User: The target is a carbonic anhydrase from Papaver: MKSFQSEPTLVFTFLLIGVLVLNPRPTKSWLEVENQLEFDYIVGSAKGPANWGKLRDEWATCNNGTKQSPIDVVYNKMSNAPWLGNLKKLYIPASATLKNRGRDISLQWDVPGSGGYIQISGNTYTLDQVHWHSPSEHTVNGKRYDLELHMVHKNERLQKVAVVAVLYTISGCGSKDPFLKTLEGSISDISGPKKEVKVGRINPSAIDVCSSEYYRYVGSLTTPPCTEGVIWTIKKQVMSVSKEQVMLLRKAVADGARRNARPLQSLNNRGILYYCPRYQTASSPLVDDM
My starting minibinder is: MTEAERYNSMTDEEAGKFSRERPLEMLEQVHIAEAAAEGISPAGSIAQSKKYQKELQKRLYKQDVAYAEMFMTPEEVAEFRKRYGQ

Here is the predicted structure of the unmutated complex.
């Protein structure tokens, strides 16, 4: 004879599920803030980069951290690291939403993990969102580029972030970035009162670069809360973007964030790794003898 | 044998194991060891970094003004110079 406990169990289960749904999870203190109007990029302002760590207690790392980003990727601090290998990744087209966060434009994949992942040192980091900074935040041996895209990946279990950065220069030929080209109308749509637009299925591989070369270091988020322990992979290949595409991104954000590049941070005692798939020419006799 | 030569002699399985055994937090240790091998102390490297950072800021300022001139009105560029000069 079947028990009728299913009715009380179903009610109890619905209450537990309903409570979880109605009580969203707490804000994750290790991730970028979603409301980016509480800080700006104006040098000397109360909300400017020098004061980010004073605006909220949970942002103190912005001012007192010792492994902050961005940095100048300086050649005399680099070590060749062929053991890093090609960046292991699997990106999947999935539904995404373009957002104006106040200080930047962000493209977020709607379902966590739906855009795919990268793997670093055996840990999986799922793609969350991409966003743009103009001019570039990182510099390479003292050269600032015209735009920097961040592909933000996270590992929830470890509470760690991994960022893949792509650098762009405005070419003399006026070449457009094809990924941004597909988003130009949507960026315009969210430049006014409307702050989000669904953009359909977006393939993260459309951002990708052909070259496997990259710089690697450990740093931080470049916006509050400036969380440290972020694994940076900066693609060495510089891509093209048009002046008009950069202007479109700049016009879309709040006036204090038209230049939304955090000042460079001290490298301190950090090293920088460089990966090139097959850069060395000398053959080793040990390969033949093994 | 250089690290590159060692890596190039590895099978795919060996390279995978080698990568897993070198956690990324060791990046600072590799840099310190390489500076020591070249006769550069960590303190000396920090001092060079401060001098380099000062010269870097001057160079970047020139680049940043040129970038601002590309996108801003002359009045906005003048304000940029006042805020970001030095």
């Amino acid at each position: 004879m079947k028990s009728f406990q299913s009715e009380p169990t179903l009610v109890f289960t619905f209450l537990l599920i309903g409570v979880l749904v109605l009580n969203p999870r707490p804000t994750k203190s290790w991730l970028e803030v979603e409301n980016q109007l509480e800080f700006d990029y104006i040098v000397g302002s109360a909300k400017g980069p020098a004061n980010w760590g004073k605006l909220r207690d949970e942002w103190a790392t912005c001012n007192n951290g010792t492994k902050q980003s961005p940095i100048d990727v300086v050649y005399n601090k680099m070590s060749n690291a062929p053991w890093l290998g090609n960046l292991k990744k699997l990106y999947i087209p999935a539904s995404a939403t373009l957002k104006n966060r106040g200080r930047d434009i962000s493209l977020q994949w709607d379902v966590p993990g739906s855009g795919g992942y990268i793997q670093i040192s055996g840990n999986t980091y799922t793609l969350d969102q991409v966003h743009w900074h103009s001019p570039s935040e990182h510099t390479v041996n003292g050269k600032r580029y015209d735009l920097e895209l961040h592909m933000v990946h996270k590992n929830e279990r470890l509470q760690k972030v991994a960022v893949v950065a792509v650098l762009y220069t405005i070419s003399g030929c006026g070449s457009k970035d094809p990924f941004l080209k597909t988003l130009e109308g949507s960026i315009s749509d969210i430049s006014g009162p409307k702050k989000e637009v669904k953009v359909g299925r977006i393939n993260p591989s459309a951002i990708d670069v052909c070259s496997s070369e990259y710089y690697r270091y450990v740093g931080s988020l470049t916006t509050p809360p400036c969380t440290e322990g972020v694994i940076w992979t900066i693609k060495k290949q510089v891509m093209s973007v048009s002046k008009e595409q950069v202007m479109l991104l700049r016009k879309a954000v709040a006036d204090g964030a038209r230049r939304n590049a955090r000042p460079l941070q001290s490298l301190n005692n950090r090293g920088i790794l460089y990966y090139c798939p097959r850069y060395q020419t000398a053959s080793s006799p040990l390969v033949d003898d093994m | 044998m250089t690290e590159a030569e060692r890596y190039n002699s590895m099978t795919d399985e060996e390279a995978g194991k080698f990568s897993r055994e070198r956690p990324l937090e060791m990046l600072e240790q590799v840099h310190i060891a390489e500076a020591a091998a070249e006769g550069i102390s960590p303190a000396g490297s920090i001092a060079q970094s401060k001098k380099y950072q000062k010269e870097l800021q001057k160079r970047l300022y020139k680049q940043d003004v040129a970038y601002a001139e590309m996108f801003m009105t002359p009045e906005e560029v003048a304000e940029f110079r006042k805020r970001y000069g030095q």
How does it sit on the target?

Model: This helical, 86-residue binder finds no reliable placement. Every structure and outcome here is computed, with nothing measured in an assay. The best design so far serves as the reference for each mutant.

User: What do the binder swaps Y52K, L60I, Q63S and D64Y do to binding?

Model: Negative, by prediction. They add a positive charge to helix 4 and remove a negative one, but neither version docks convincingly, so contacts offer no explanation.

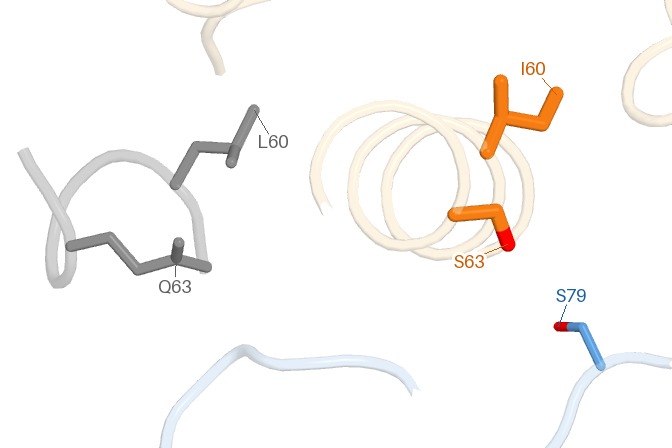
Q63S and L60I near target S79, with the old binder laid onto the new pose, old side chains gray, new ones orange and target residues blue. The close-ups each come from a single predicted structure, whose polar contacts are dashed; the text counts only contacts that most of the models share.

User: Do E34D, Y52F and M70E hurt binding?

Model: Yes, they are predicted to. An acid shortens in helix 3, while helix 4 loses a hydroxyl and gains an acid. The binder remains unplaced.

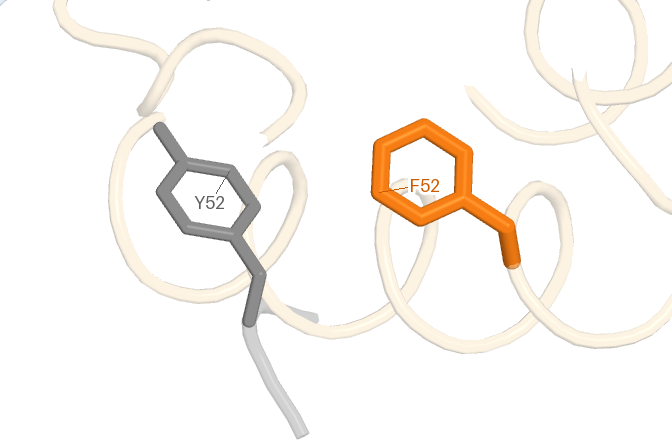
Y52F, with the old binder laid onto the new pose and no target residue close enough to draw.

User: Tell me whether V30A, I46G and L60V affect binding.

Model: They seem to: predicted binding weakens. All three shrink hydrophobic side chains in helices 3 and 4, and glycine can destabilize a helix, though that explanation is conjecture without a dependable pose.

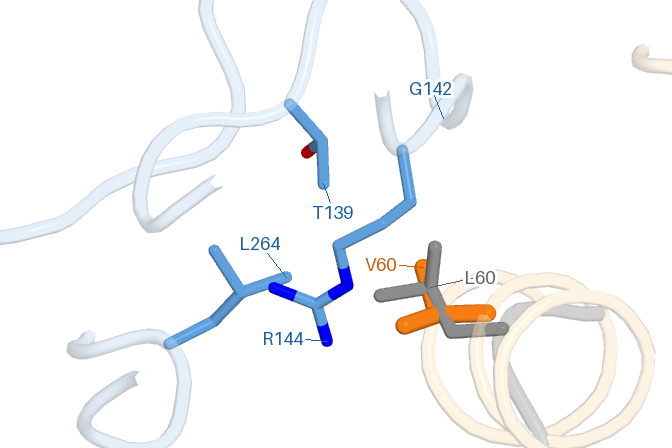
L60V with target T139, G142, R144 and L264.

User: Evaluate F18W, Q63I, D64M and F71L against the reference.

Model: This mutant probably underperforms it. A larger ring in a loop and two newly hydrophobic positions in helix 4, which also loses a ring, produce no settled interface.

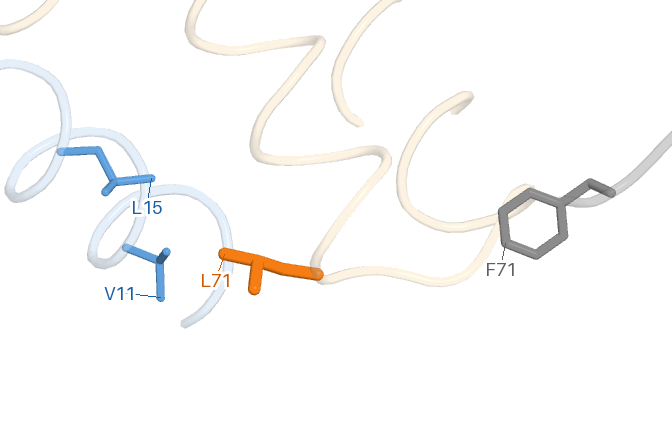
F71L near target V11 and L15, with the old binder laid onto the new pose.

User: So if I introduce F18Y, L60Y and F80L, does binding go down?

Model: Yes, it is expected to drop. Tyrosines enter a loop and helix 4, and helix 5 loses a ring. There are still no trustworthy contacts to interpret.

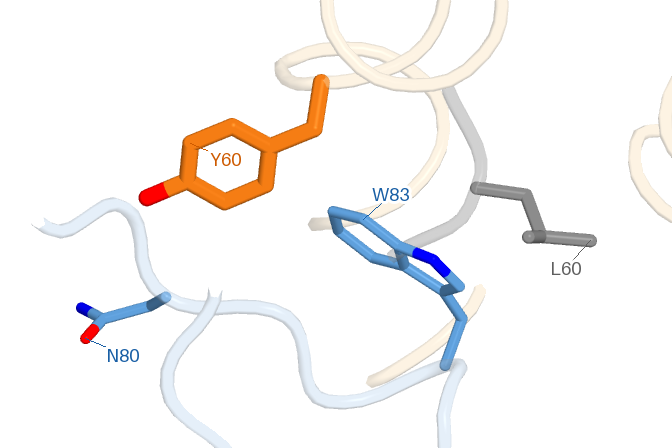
L60Y near target N80 and W83, with the old binder laid onto the new pose.

User: Is the E28Q, H31W, D64E mutant a stronger or weaker binder than the reference?

Model: Weaker, as modelled. Helix 3 loses a charge and gains bulk, and an acid lengthens in helix 4. The placement stays uncertain.

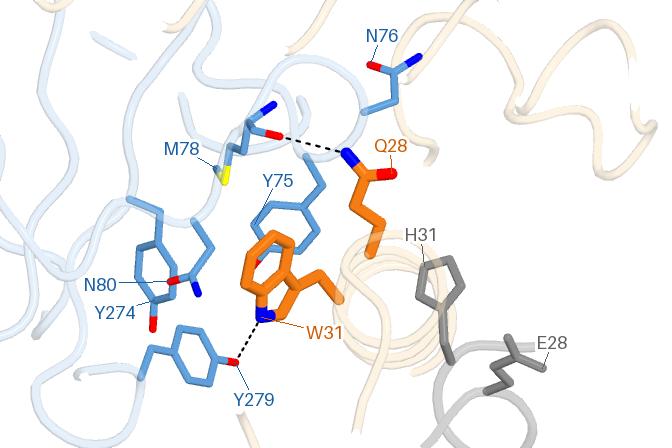
H31W and E28Q near target Y75, N76 and M78, with the old binder laid onto the new pose.

User: What's the effect of L27T, F71Q and R83Y?

Model: Negative, computationally. Two hydrophobic residues in helices 3 and 4 turn polar, and helix 5 loses a positive charge, with no defined pose to show why that matters.

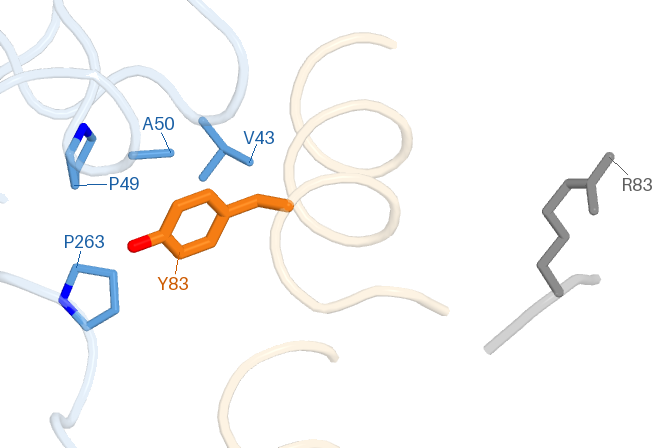
R83Y near target V43, P49, A50 and P263, with the old binder laid onto the new pose.

User: Do E3Y, L56Y, Q57T and Y67F hurt?

Model: Yes, predicted binding suffers. Extra rings in helices 1 and 4 fail to anchor the binder, so the starting design remains the reference.

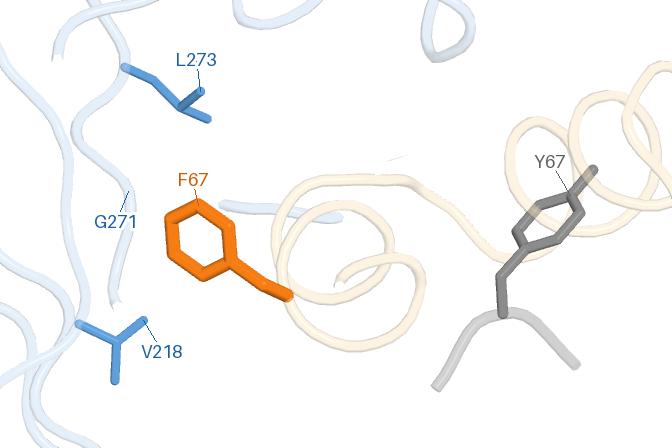
Y67F near target V218, G271 and L273, with the old binder laid onto the new pose.

User: Tell me whether A15F, E34K and Y84L change binding.

Model: They seem to: predicted binding improves greatly, and this becomes the reference. The binder now has a definite pose. Its F15, in helix 2, rests against target W83, offering an aromatic surface that alanine lacks. Binder K34, in helix 3, only grazes target M78, and binder L84, in helix 5, has no lasting contact. The ring pairing is a plausible contributor, but the swaps arrive together.

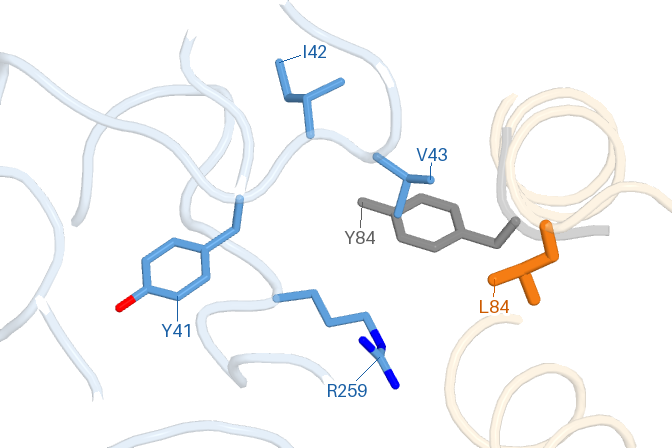
Y84L with target Y41, I42, V43 and R259.

User: Evaluate R20D, P23V, H31N and Y67D against that reference.

Model: This mutant probably outperforms it by a wide margin, and all four swaps carry forward. In helix 3, binder R20 only brushes target S121, whereas D20 hydrogen-bonds to it and forms a salt bridge with target R216. Binder V23 reaches target L273, which the proline does not steadily touch. Binder N31 trades histidine's packing on target S79 and L273 for a hydrogen bond to the target's N269 backbone.

In helix 4, binder Y67 lies against target S134, P135 and D146, hydrogen-bonding to the D146 backbone. Its replacement, D67, pairs with target R250 and R259, despite the like charge of D146 nearby. Acids seem to suit these arginines, but the pose also shifts, bringing binder E21 to target K160 among other changes, so no single swap earns the credit.

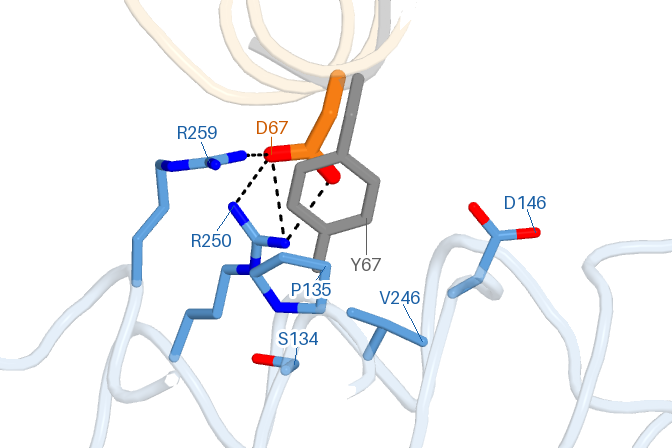
Y67D with target P135, D146, R250 and R259.

User: So if I introduce D12Y, F15K, I46L and Y52R, does binding go down?

Model: No, it holds about steady in the prediction, and the reference stays. In helix 2, binder Y12 keeps the contact with target W83 and adds P82, while binder K15 still leans on W83, so a ring appears dispensable at 15 in this combination. In helix 4, binder L46 meets target N268 as isoleucine does. Binder R52 loses tyrosine's hydrogen bond to target D72 and approaches the positive target K77. Gains and losses may cancel.

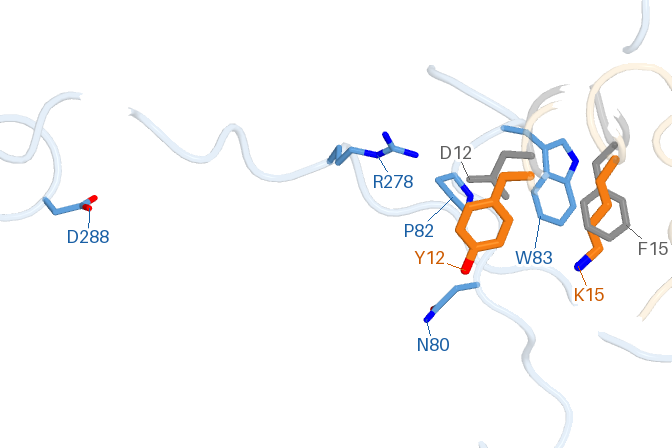
D12Y and F15K with target N80, P82 and W83.

User: Is the P42S, S49L, Q57M, D64Y mutant stronger or weaker?

Model: Far weaker by prediction, with no reliable pose left. All four sit in helix 4. In the reference, binder P42 and Q57 only skim the target. Binder S49, however, hydrogen-bonds to the backbone of target L267 and N268, and binder D64 forms salt bridges with target R144 and R259. Leucine's side chain has no hydroxyl and tyrosine has no charge, making those two the likelier causes.

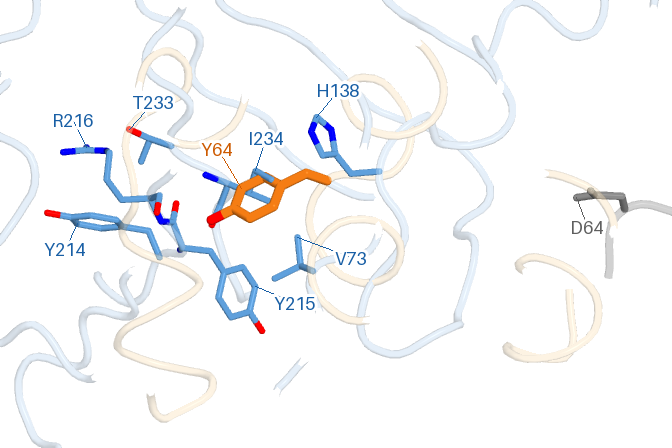
D64Y near target V73, H138 and R216, with the mutant laid onto the earlier design's pose.

User: What's the effect of F15Y, Q53L and Q63W?

Model: Negative, and strongly so in the prediction. The binder again loses its placement. Its F15 in helix 2, against target W83, gains only a hydroxyl. In helix 4, binder Q53 normally lies along target L264 and Q265, and binder Q63 hydrogen-bonds to the backbone of target G142 and R144. A rigid tryptophan may be unable to mimic that flexible amide.

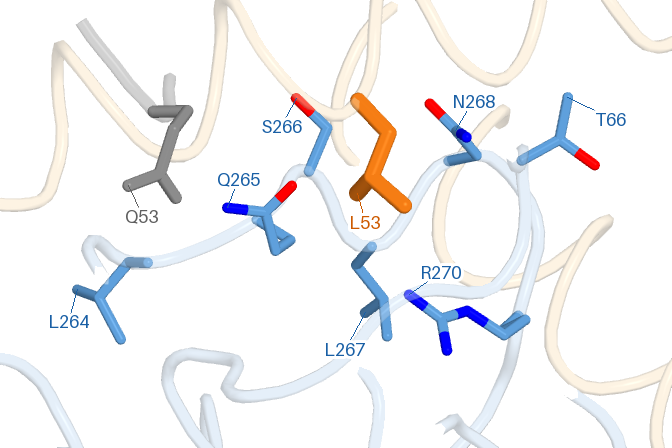
Q53L near target L264, Q265 and S266, with the mutant laid onto the earlier design's pose.

User: Do L56Q, L60F and F71W hurt binding?

Model: Yes, they are predicted to, though helix 4 stays docked. Binder L56 nestles against target D72 and L264, which polar Q56 only grazes. Binder F60 spreads beyond leucine's partners, target T139 and R144, to G142, K143 and L264, while binder Q63 loses its bond to G142. Binder F71 fits among target I170, K243, V246, M247 and R250, but W71 retains only the last two. The larger rings may fit poorly.

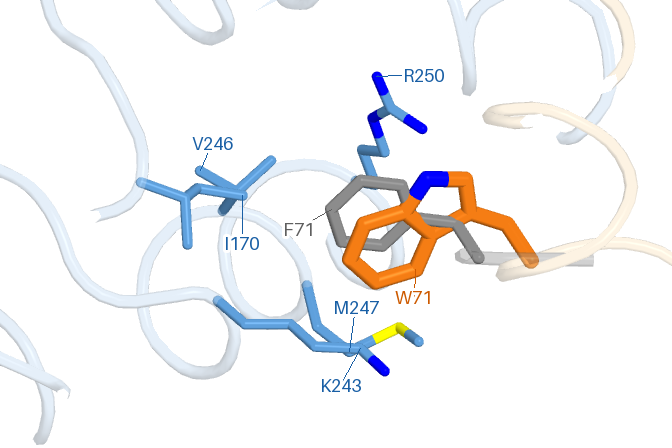
F71W with target I170, K243, V246, M247 and R250.

User: Tell me whether L24F, S49D, Y52L and Q63Y affect binding.

Model: They seem to: predicted binding weakens sharply, and the pose becomes uncertain. Binder L24, in helix 3, normally sits against target Y217 and L273, where a ring might crowd. In helix 4, L52 cannot keep tyrosine's hydrogen bond to target D72, D49 lacks serine's donor for the target backbone, and Y63 replaces the backbone-binding amide. Any of these could contribute.

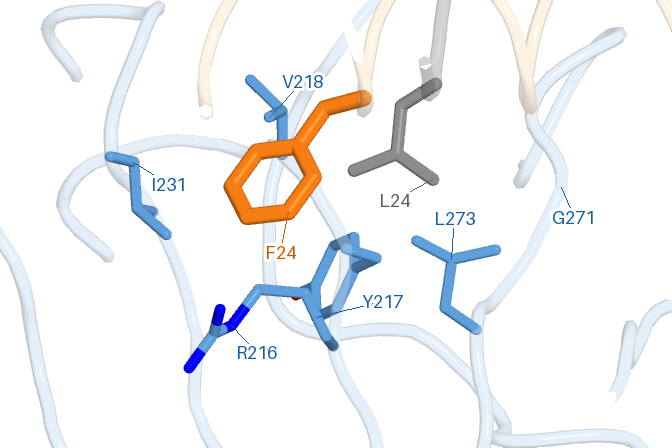
L24F near target Y217, I231 and L273, with the mutant laid onto the earlier design's pose.

User: Evaluate F15Y, S49T, L60V and D67E against the reference.

Model: This mutant probably underperforms it by a lot, although many contacts survive. Binder Y15 still touches target W83. In helix 4, binder T49 keeps the bond to the target's N268 backbone but exchanges L267 for S266. The shorter V60 retains target R144 and loses T139, while E67 preserves both salt bridges. Farther along, binder M72 and F80 let go of target R259, and binder R83 stops packing on target I42. These changes do not fully explain so large a drop.

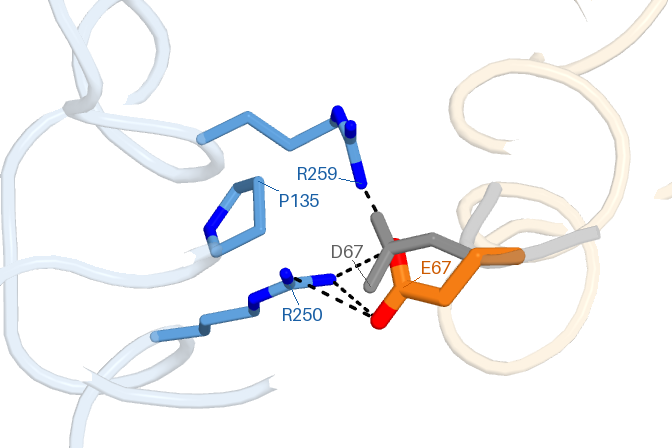
D67E with target P135, R250 and R259.

User: Which design is best overall, and what does this target want?

Model: The best combines A15F, R20D, P23V, H31N, E34K, Y67D and Y84L, with a confident interface and far better predicted binding than the start.
Its sequence is: MTEAERYNSMTDEEFGKFSDERVLEMLEQVNIAKAAAEGISPAGSIAQSKKYQKELQKRLYKQDVADAEMFMTPEEVAEFRKRLGQ

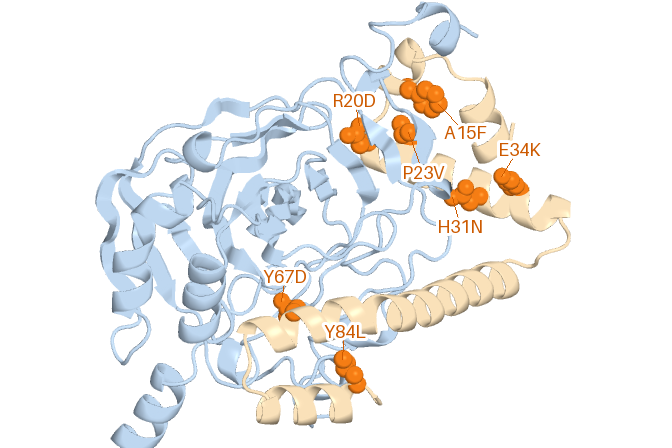
The whole final complex, with the target pale blue, the binder pale orange and side chains that differ from the start as orange spheres.

The predictions favor an interface carried mainly by binder helices 3 and 4. Acids at binder positions 20, 21, 28, 64 and 67 meet target R216, K160, K67, R144, R250 and R259. Polar binder residues N31, S49 and Q63 hydrogen-bond to the target's backbone. Aliphatic side chains at binder positions 23, 24, 56 and 60 supply packing, and binder F71 occupies the patch around target V246 and M247. The binder's contact with target W83 appears to accept more varied chemistry.

Since swaps always come in groups, the cautions are tentative. The predictions argue against replacing binder S49, putting rings at 24, 60 or 63, removing the charge at 64, making 56 polar or enlarging F71, and even conservative swaps can be costly together.